# Substitutions in a minibinder against a thiamine-binding protein

The starting design was a 76-residue minibinder that laid its third strand and second helix against a thiamine-binding protein from Oceanidesulfovibrio. All structures and binding outcomes described here were computed, not measured.

Target sequence: MSVILNISIFPLDKGENLGEYVARAMNVIKASGLPYVMGPMGTAIEGASVQEVLELAARCYAELEPDCERVYMMMNVDARKGRTEGLRTKVESVQAKMAGGTA

Starting design: SKPPKIVIVDDKVDEELEEELEEELLKSLKEGEGRLPVYVGDTDVPISISFDDEEDDEEEEKELVSAVLKFIKAVQ

A model of the two together, with the target as the first chain:
């Protein structure tokens, strides 16, 4: 089973000074050892279960909560049986359809 | 589209509230979209969950709801 969590997390009480807080959350994700792809609008993470990826999300929140009065989180979870390496295969599937449908 | 019913958790989740949340989360998933905007205290945590077309498995739905409840309790 492949579960992909797409997460955006950052404080709302720090004005434009988000970089250090986002970096702290990204370090939690990096330390988890789960495969991830960081993007400009959020980070995609792959785990074996919904529980695993949501536990990681909770750890990201816990990293910021002591220093931040208000934390924004947005999460999307996509769980699919029979999928492996979903971060790679999801992108490759769309790219293949783009090549197959474009003249 | 119209947002689903929203569960707001301002206080610590006890056993009675947990059972009510579990039932509401299950109902929302069975209505087909799996989008459950959940708000915890002063933190906006919209959670959107989708299963692929293989989700006729009730046990998997219960595991999903359990994972969401565990997350809500962890961020309170």
């Amino acid at each position: 089973m492949s579960v992909i969590l797409n997460i955006s997390i950052f404080p709302l009480d720090k004005g434009e000074n988000l970089g250090e807080y986002v970096a702290r959350a990204m370090n939690v994700i990096k330390a988890s050892g789960l495969p991830y792809v960081m993007g400009p609008m959020g980070t995609a993470i792959e785990g074996a279960s919904v529980q695993e990826v949501l536990e990681l999300a909770a750890r990201c929140y816990a990293e910021l909560e002591p220093d931040c009065e208000r934390v924004y989180m947005m999460m999307n979870v996509d769980a699919r049986k029979g999928r492996t390496e979903g971060l790679r295969t999801k992108v490759e599937s769309v790219q293949a359809k783009m090549a197959g449908g474009t003249a | 589209s119209k947002p689903p019913k929203i569960v707001i958790v301002d206080d610590k989740v006890d056993e009675e509230l947990e059972e009510e949340l579990e039932e509401e989360l299950l109902k929302s998933l069975k209505e087909g979209e799996g989008r459950l905007p959940v708000y915890v205290g002063d933190t906006d945590v919209p959670i959107s969950i989708s299963f692929d077309d293989e989700e006729d498995d009730e046990e998997e739905e219960k595991e999903l709801v359990s994972a969401v409840l565990k997350f809500i309790k962890a961020v309170q």

The binder strand, V45 to F51, ran alongside target M73 to A79, joined to it by backbone hydrogen bonds and side-chain packing. The binder helix set L64, A67, F71 and V75 against a helical target surface spanning V50 to Y61. At the edges, binder D44 formed a salt bridge with target R70, binder D52 with target R80, and binder D57 and E60 with target K81. Each design was made from the best one so far, called the parent sequence, and every substitution was in the binder.

Design 1. D44F replaced the loop aspartate paired with target R70, and F51V shortened a strand residue resting on target A79. Their predicted effect on binding, judged against the parent sequence, was neutral, and neither was kept. F44 only grazed target Y72 and M73, as V51 did target A79, suggesting that neither the salt bridge nor the ring was essential.

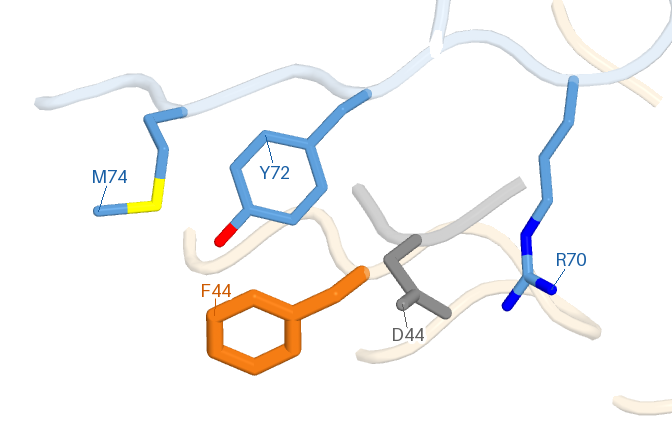
D44F is shown near target R70, Y72 and M74, with the old side chain gray, the new one orange and target residues blue. Throughout, dashed lines are the polar contacts of just the one model drawn; only those that persist from model to model count as bonds in the text.

Design 2. F51L changed the residue on target A79, and K70R changed a helix lysine that brushed target Q51. Given this pair, the model expected unaltered binding, so the parent sequence stayed. The variant could not be placed reliably, although both exchanges preserved the general character of the side chain.

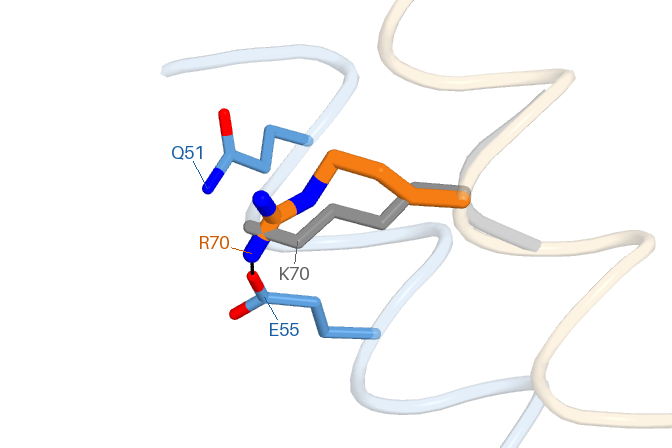
K70R is shown with target Q51 and E55.

Design 3. T43Y enlarged a loop residue in slight contact with target Y61 and V71, while V68F enlarged a helix residue just reaching target L54. The variant's predicted affinity decreased, and it was dropped. Its position on the target was uncertain; one or both rings may have lacked room.

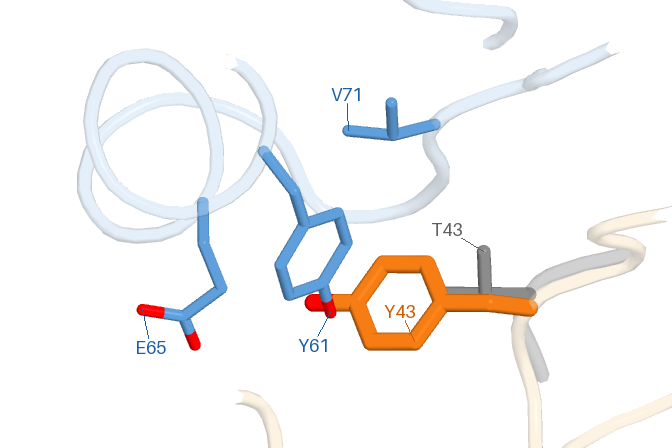
T43Y, laid onto the parent's pose, is shown with target Y61, E65 and V71.

Design 4. K70A trimmed the lysine that brushed target Q51. The prediction against the target was no change from the parent sequence, which was retained. A70 made no lasting target contact, implying that the lysine had contributed little.

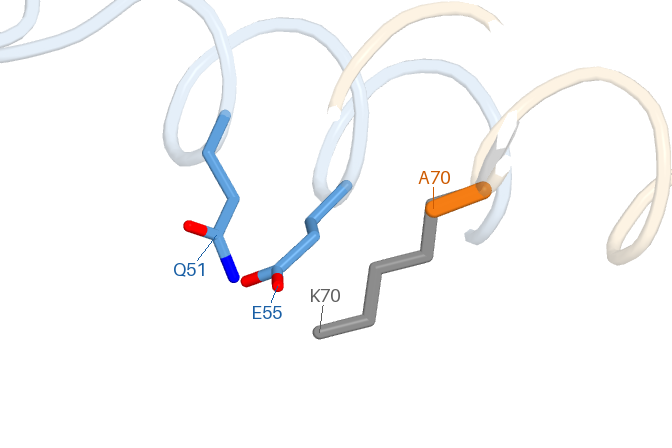
K70A is shown with target Q51 and E55.

Design 5. L64M exchanged the helix leucine lying against target V50. Against the parent sequence, the variant tied on predicted affinity and was not adopted. Methionine still covered target V50, probably serving equally well because it is also nonpolar and similar in size.

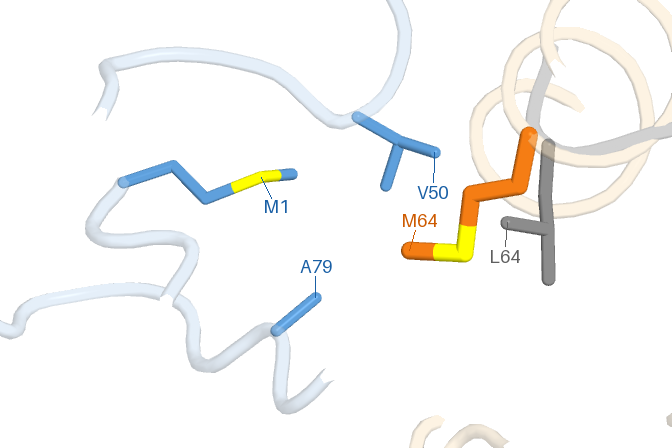
L64M is shown with target M1, V50 and A79.

Design 6. F71M replaced the helix ring nestled among target L54, A57, A58, M73 and M75. The substitution reduced predicted affinity, so F71 stayed. No dependable pose emerged, but a flexible methionine plausibly filled this hydrophobic pocket between the target's helix and strand less well than a broad, rigid ring.

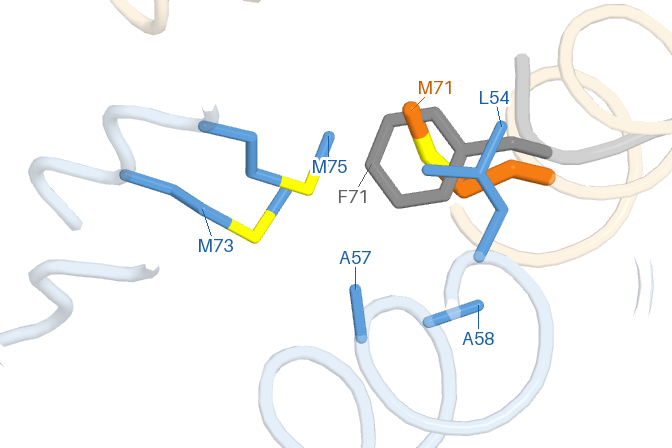
F71M is shown with target L54, A57, A58, M73 and M75.

Design 7. K70R and F71H changed the lysine near target Q51 and the neighbouring pocket residue. Their computed effect on binding, judged against the parent sequence, was a reduction, and both were discarded. The new contacts were uncertain. Histidine, smaller and more polar than phenylalanine, was the likelier cause, since K70R had been tolerated in design 2, but it was not tested alone.

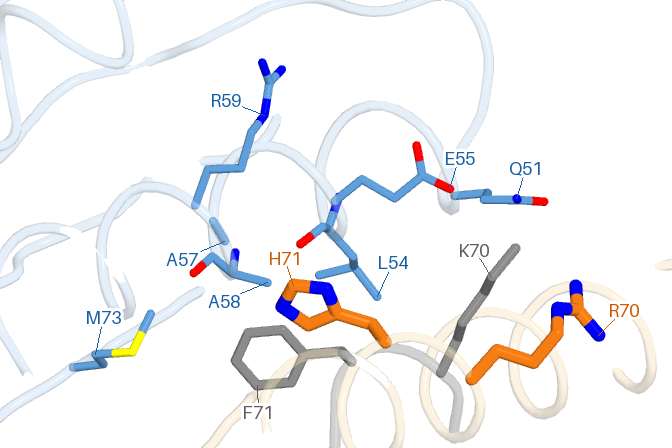
F71H and K70R, laid onto the parent's pose, are shown with target Q51, L54, E55, A57, A58, R59 and M73.

Design 8. P46Y replaced a strand proline that lay against target M74 and shared a backbone hydrogen bond with target M75. Given P46Y, the model expected greatly improved binding, and this became the parent sequence. Y46 kept both contacts, adding packing against target Y72 and a backbone hydrogen bond with target M73. Proline lacks the amide hydrogen used in strand pairing, so tyrosine probably helped both by extending the pairing and by covering more surface.

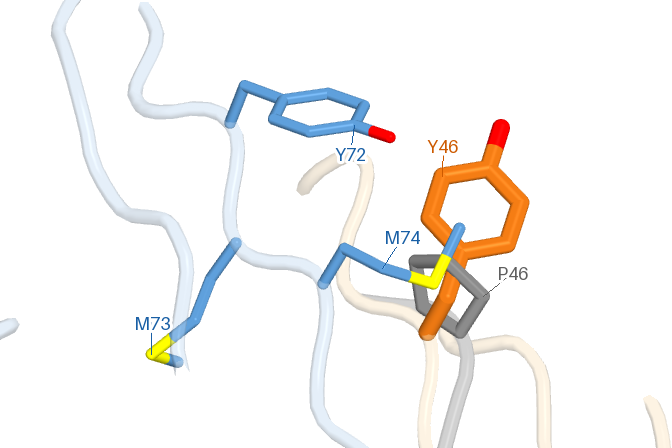
P46Y is shown with target Y72, M73 and M74.

Design 9. K30R altered a first-helix residue with no persistent target contact, and S50D altered a strand residue whose backbone bonded to target V77 and A79. The variant's predicted affinity increased, and both substitutions were carried forward. R30 stayed out of the interface, while D50 kept the backbone bonds but brought its negative charge close to that of target D78. These contacts did not explain the gain.

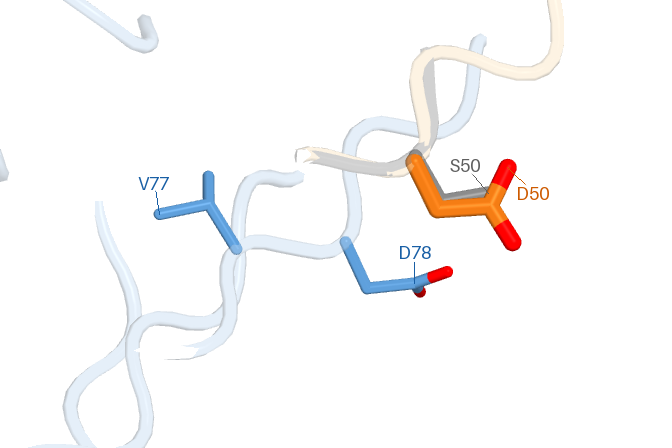
S50D is shown with target V77 and D78.

Design 10. T43A shortened the loop residue skimming target Y61 and V71, and A67F enlarged a helix residue against target Q51. The prediction was a regression from the parent sequence, so neither was kept. A43 skimmed only target Y61, and F67 still met target Q51. Lost loop contact or excess bulk on the helix could have been responsible.

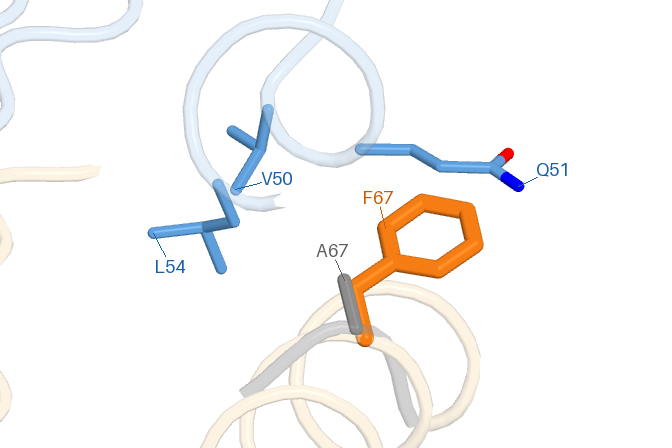
A67F is shown with target V50, Q51 and L54.

Design 11. S48T changed a strand residue paired through its backbone with target M75 and V77, and F71D replaced the ring in the hydrophobic pocket. Against the parent sequence, the variant lost heavily on predicted affinity and was dropped. It had no trustworthy pose. Burying a charge among nonpolar groups is costly, which would fit the earlier losses at position 71, though S48T may have contributed.

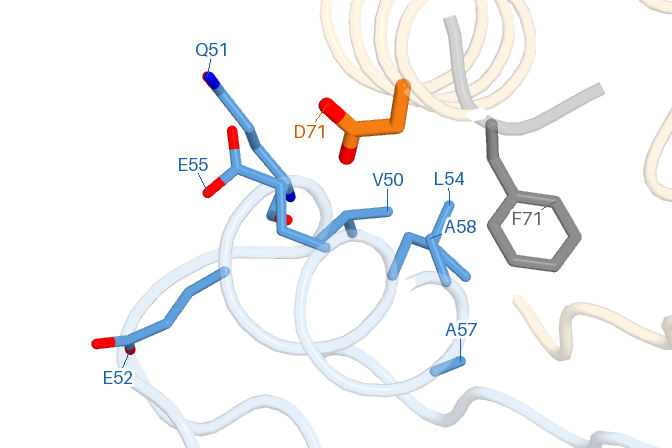
F71D is shown with target V50, Q51, E52, L54, E55, A57 and A58.

Design 12. F51T replaced the strand ring, which by then rested on target M1 and A79. The substitution was neutral for predicted affinity, and F51 stayed. T51 retained the packing with target A79 and made a backbone hydrogen bond to target R80. As with valine and leucine, an aromatic side chain appeared unnecessary here.

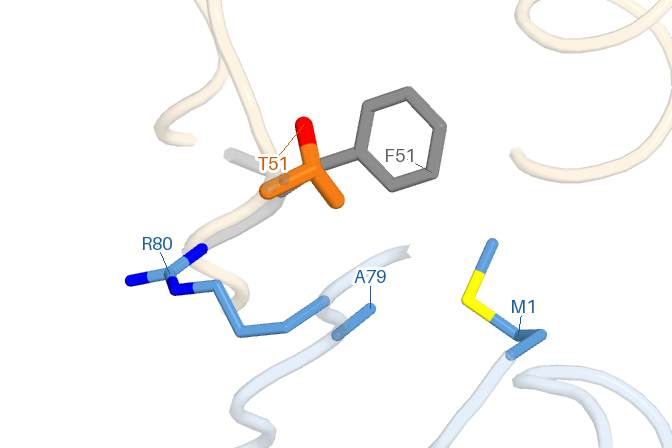
F51T is shown with target M1, A79 and R80.

Design 13. G41Y changed a loop glycine with no stable target contact, and S48G removed the side chain from the residue paired with target M75 and V77. The predicted effect on binding was a large reduction, and the parent sequence stood. Y41 did not engage the target, G48 kept the backbone bonds, and binder A67 gained contact with target V50, so the contacts did not explain the loss. Glycine may have loosened the strand, or the loop may have needed its original flexibility.

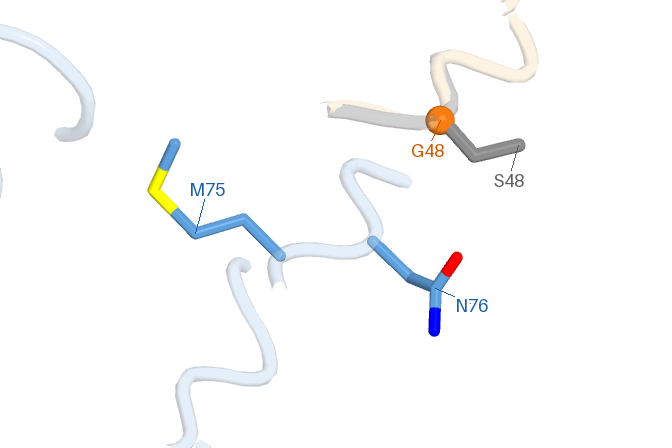
S48G is shown with target M75 and N76.

Design 14. I49M changed the strand residue against target V77, and L64H changed the helix residue against target V50. Given these substitutions, the model expected diminished binding, and neither was adopted. Both contacts persisted, and binder A67 also reached target V50. Histidine may have been too polar for that surface, or methionine may have supported the strand less well than branched isoleucine.

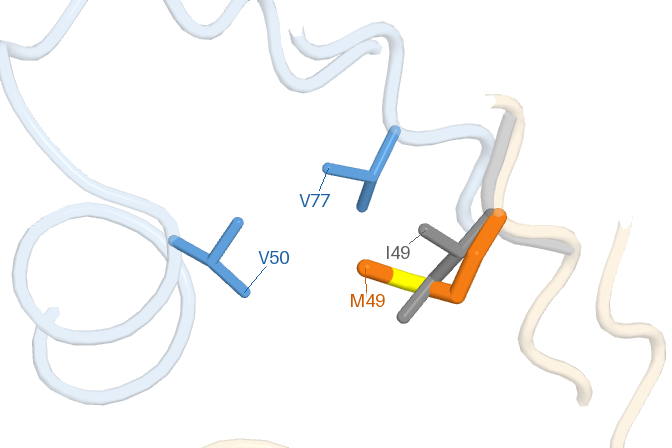
I49M is shown with target V50 and V77.

Design 15. E55R reversed the charge of a binder loop residue just touching target K81, and L64Q replaced the leucine on target V50. The variant's computed affinity decreased, and it was set aside. R55 lost the light contact, while Q64 still lay on target V50. Together with designs 5 and 14, this suggested a nonpolar preference at position 64, although both polar replacements came with a second substitution.

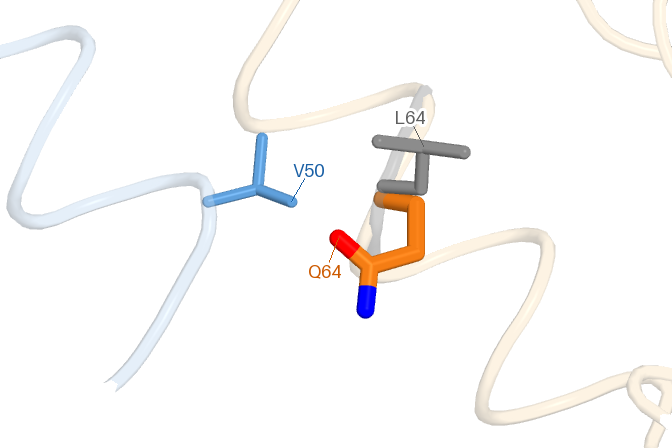
L64Q is shown with target V50.

Design 16. Y46F removed the hydroxyl from the ring on target Y72 and M74, and E60Y replaced the helix glutamate salt-bridged to target K81. The prediction was no change from the parent sequence, which stayed. F46 kept the packing and backbone bonds, suggesting that the hydroxyl was dispensable, and Y60 leaned on target M1 and K81. Binder F51 lost its packing and D52 its backbone bond with target A79. Possibly in compensation, binder F51 hydrogen-bonded to target R80, binder D57 paired with target K81, and binder A67 met target V50.

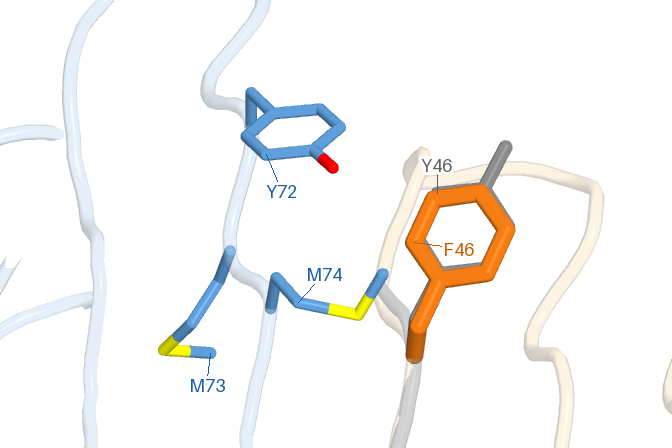
Y46F is shown with target Y72, M73 and M74.

Design 17. D44P replaced a loop residue that by then paired with target R70, touched Y72 and bonded to the M73 backbone; V45L lengthened the strand residue against target Y61 and M73. Against the parent sequence, the variant lost on predicted affinity and was discarded. P44 kept only the backbone bond, and L45 only target M73. Binder Y46 also lost target Y72, although binder A67 gained target V50. Thinner contact at this end of the strand probably accounted for the decline.

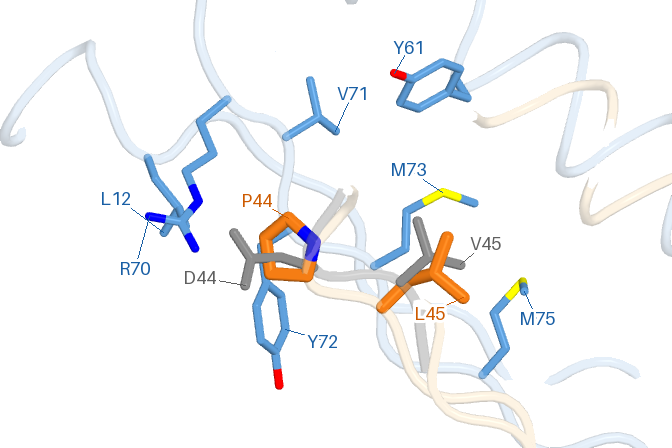
D44P and V45L are shown with target L12, Y61, R70, V71, Y72, M73 and M75.

Design 18. K70R, on its own, replaced a lysine that in this parent formed a salt bridge with target E55. The substitution was neutral for modelled affinity and was not kept. R70 in the binder hydrogen-bonded to target Q51 instead. As with alanine earlier, the exact contact here seemed to matter little.

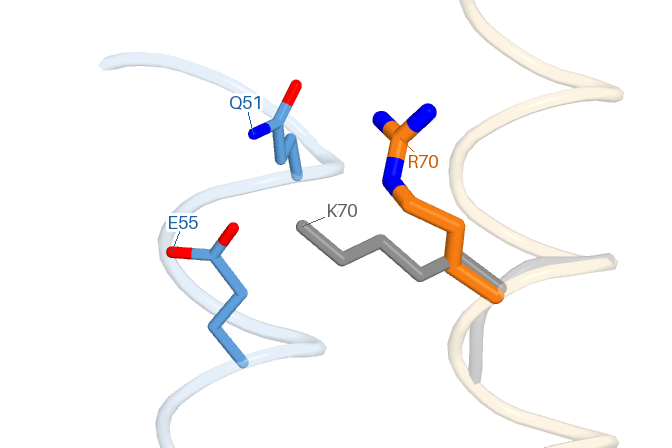
K70R is shown beside target Q51 and E55.

Design 19. S48N changed the strand residue paired with target M75 and V77, and L69I changed a helix residue without sustained target contact. Their predicted effect on binding, judged against the parent sequence, was an improvement, and both were kept. N48 made the same backbone bonds and I69 remained outside the interface, so the contacts neither explained the gain nor showed which substitution produced it.

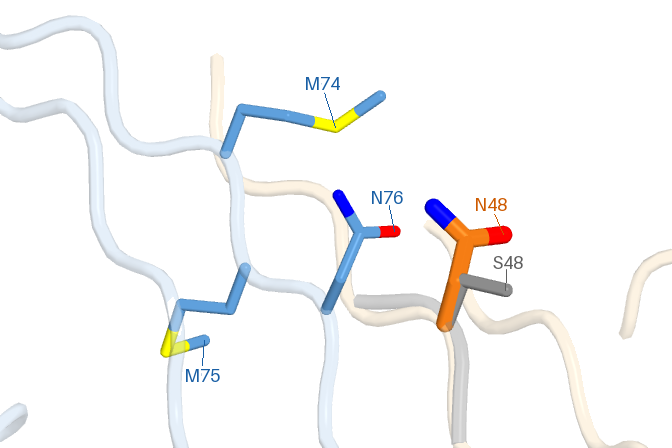
S48N is shown with target M74, M75 and N76.

Design 19 was the best overall, carrying K30R, P46Y, S48N, S50D and L69I. Its predicted binding was far better than that of the starting design, and its interface was modelled with confidence.

Final design: SKPPKIVIVDDKVDEELEEELEEELLKSLREGEGRLPVYVGDTDVYINIDFDDEEDDEEEEKELVSAVIKFIKAVQ

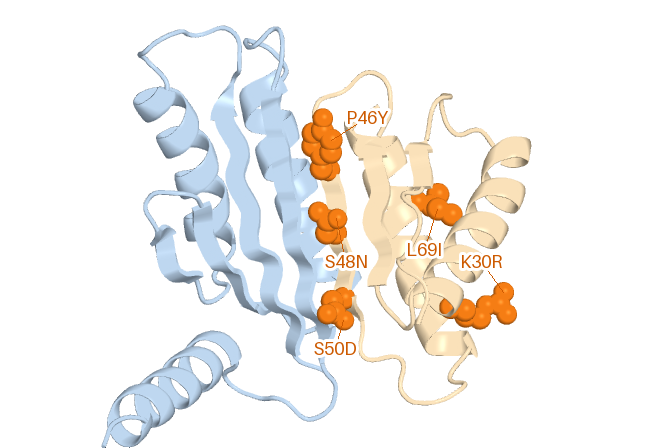
The whole final complex is shown with the target pale blue, the binder pale orange and side chains that differ from the start as orange spheres.

The predictions favored a binder whose residues 44 to 52 paired their backbone with target M73 to A79. The clearest gain came at binder position 46, where an aromatic residue with a free amide hydrogen extended the pairing and covered target Y72 and M74. Nonpolar binder V45, I47 and I49 supplied packing along the strand. The best design had asparagine at 48 and aspartate at 50, the latter finally salt-bridged to target R80, but neither was tested alone.

On the binder helix, the predictions favored phenylalanine at 71, in the pocket of target L54, A57, A58, M73 and M75, and leucine or methionine at 64, against target V50. Acidic binder residues complemented target R70, R80 and K81, though individual salt bridges appeared replaceable, and binder positions 51 and 70 tolerated variety. The predictions argued most directly against proline at 46 and against replacing F71. With less certainty, because the substitutions came in pairs, they also disfavored glycine at 48, polar residues at 64, bulky rings at 41, 43, 67 or 68, and proline at 44 combined with leucine at 45.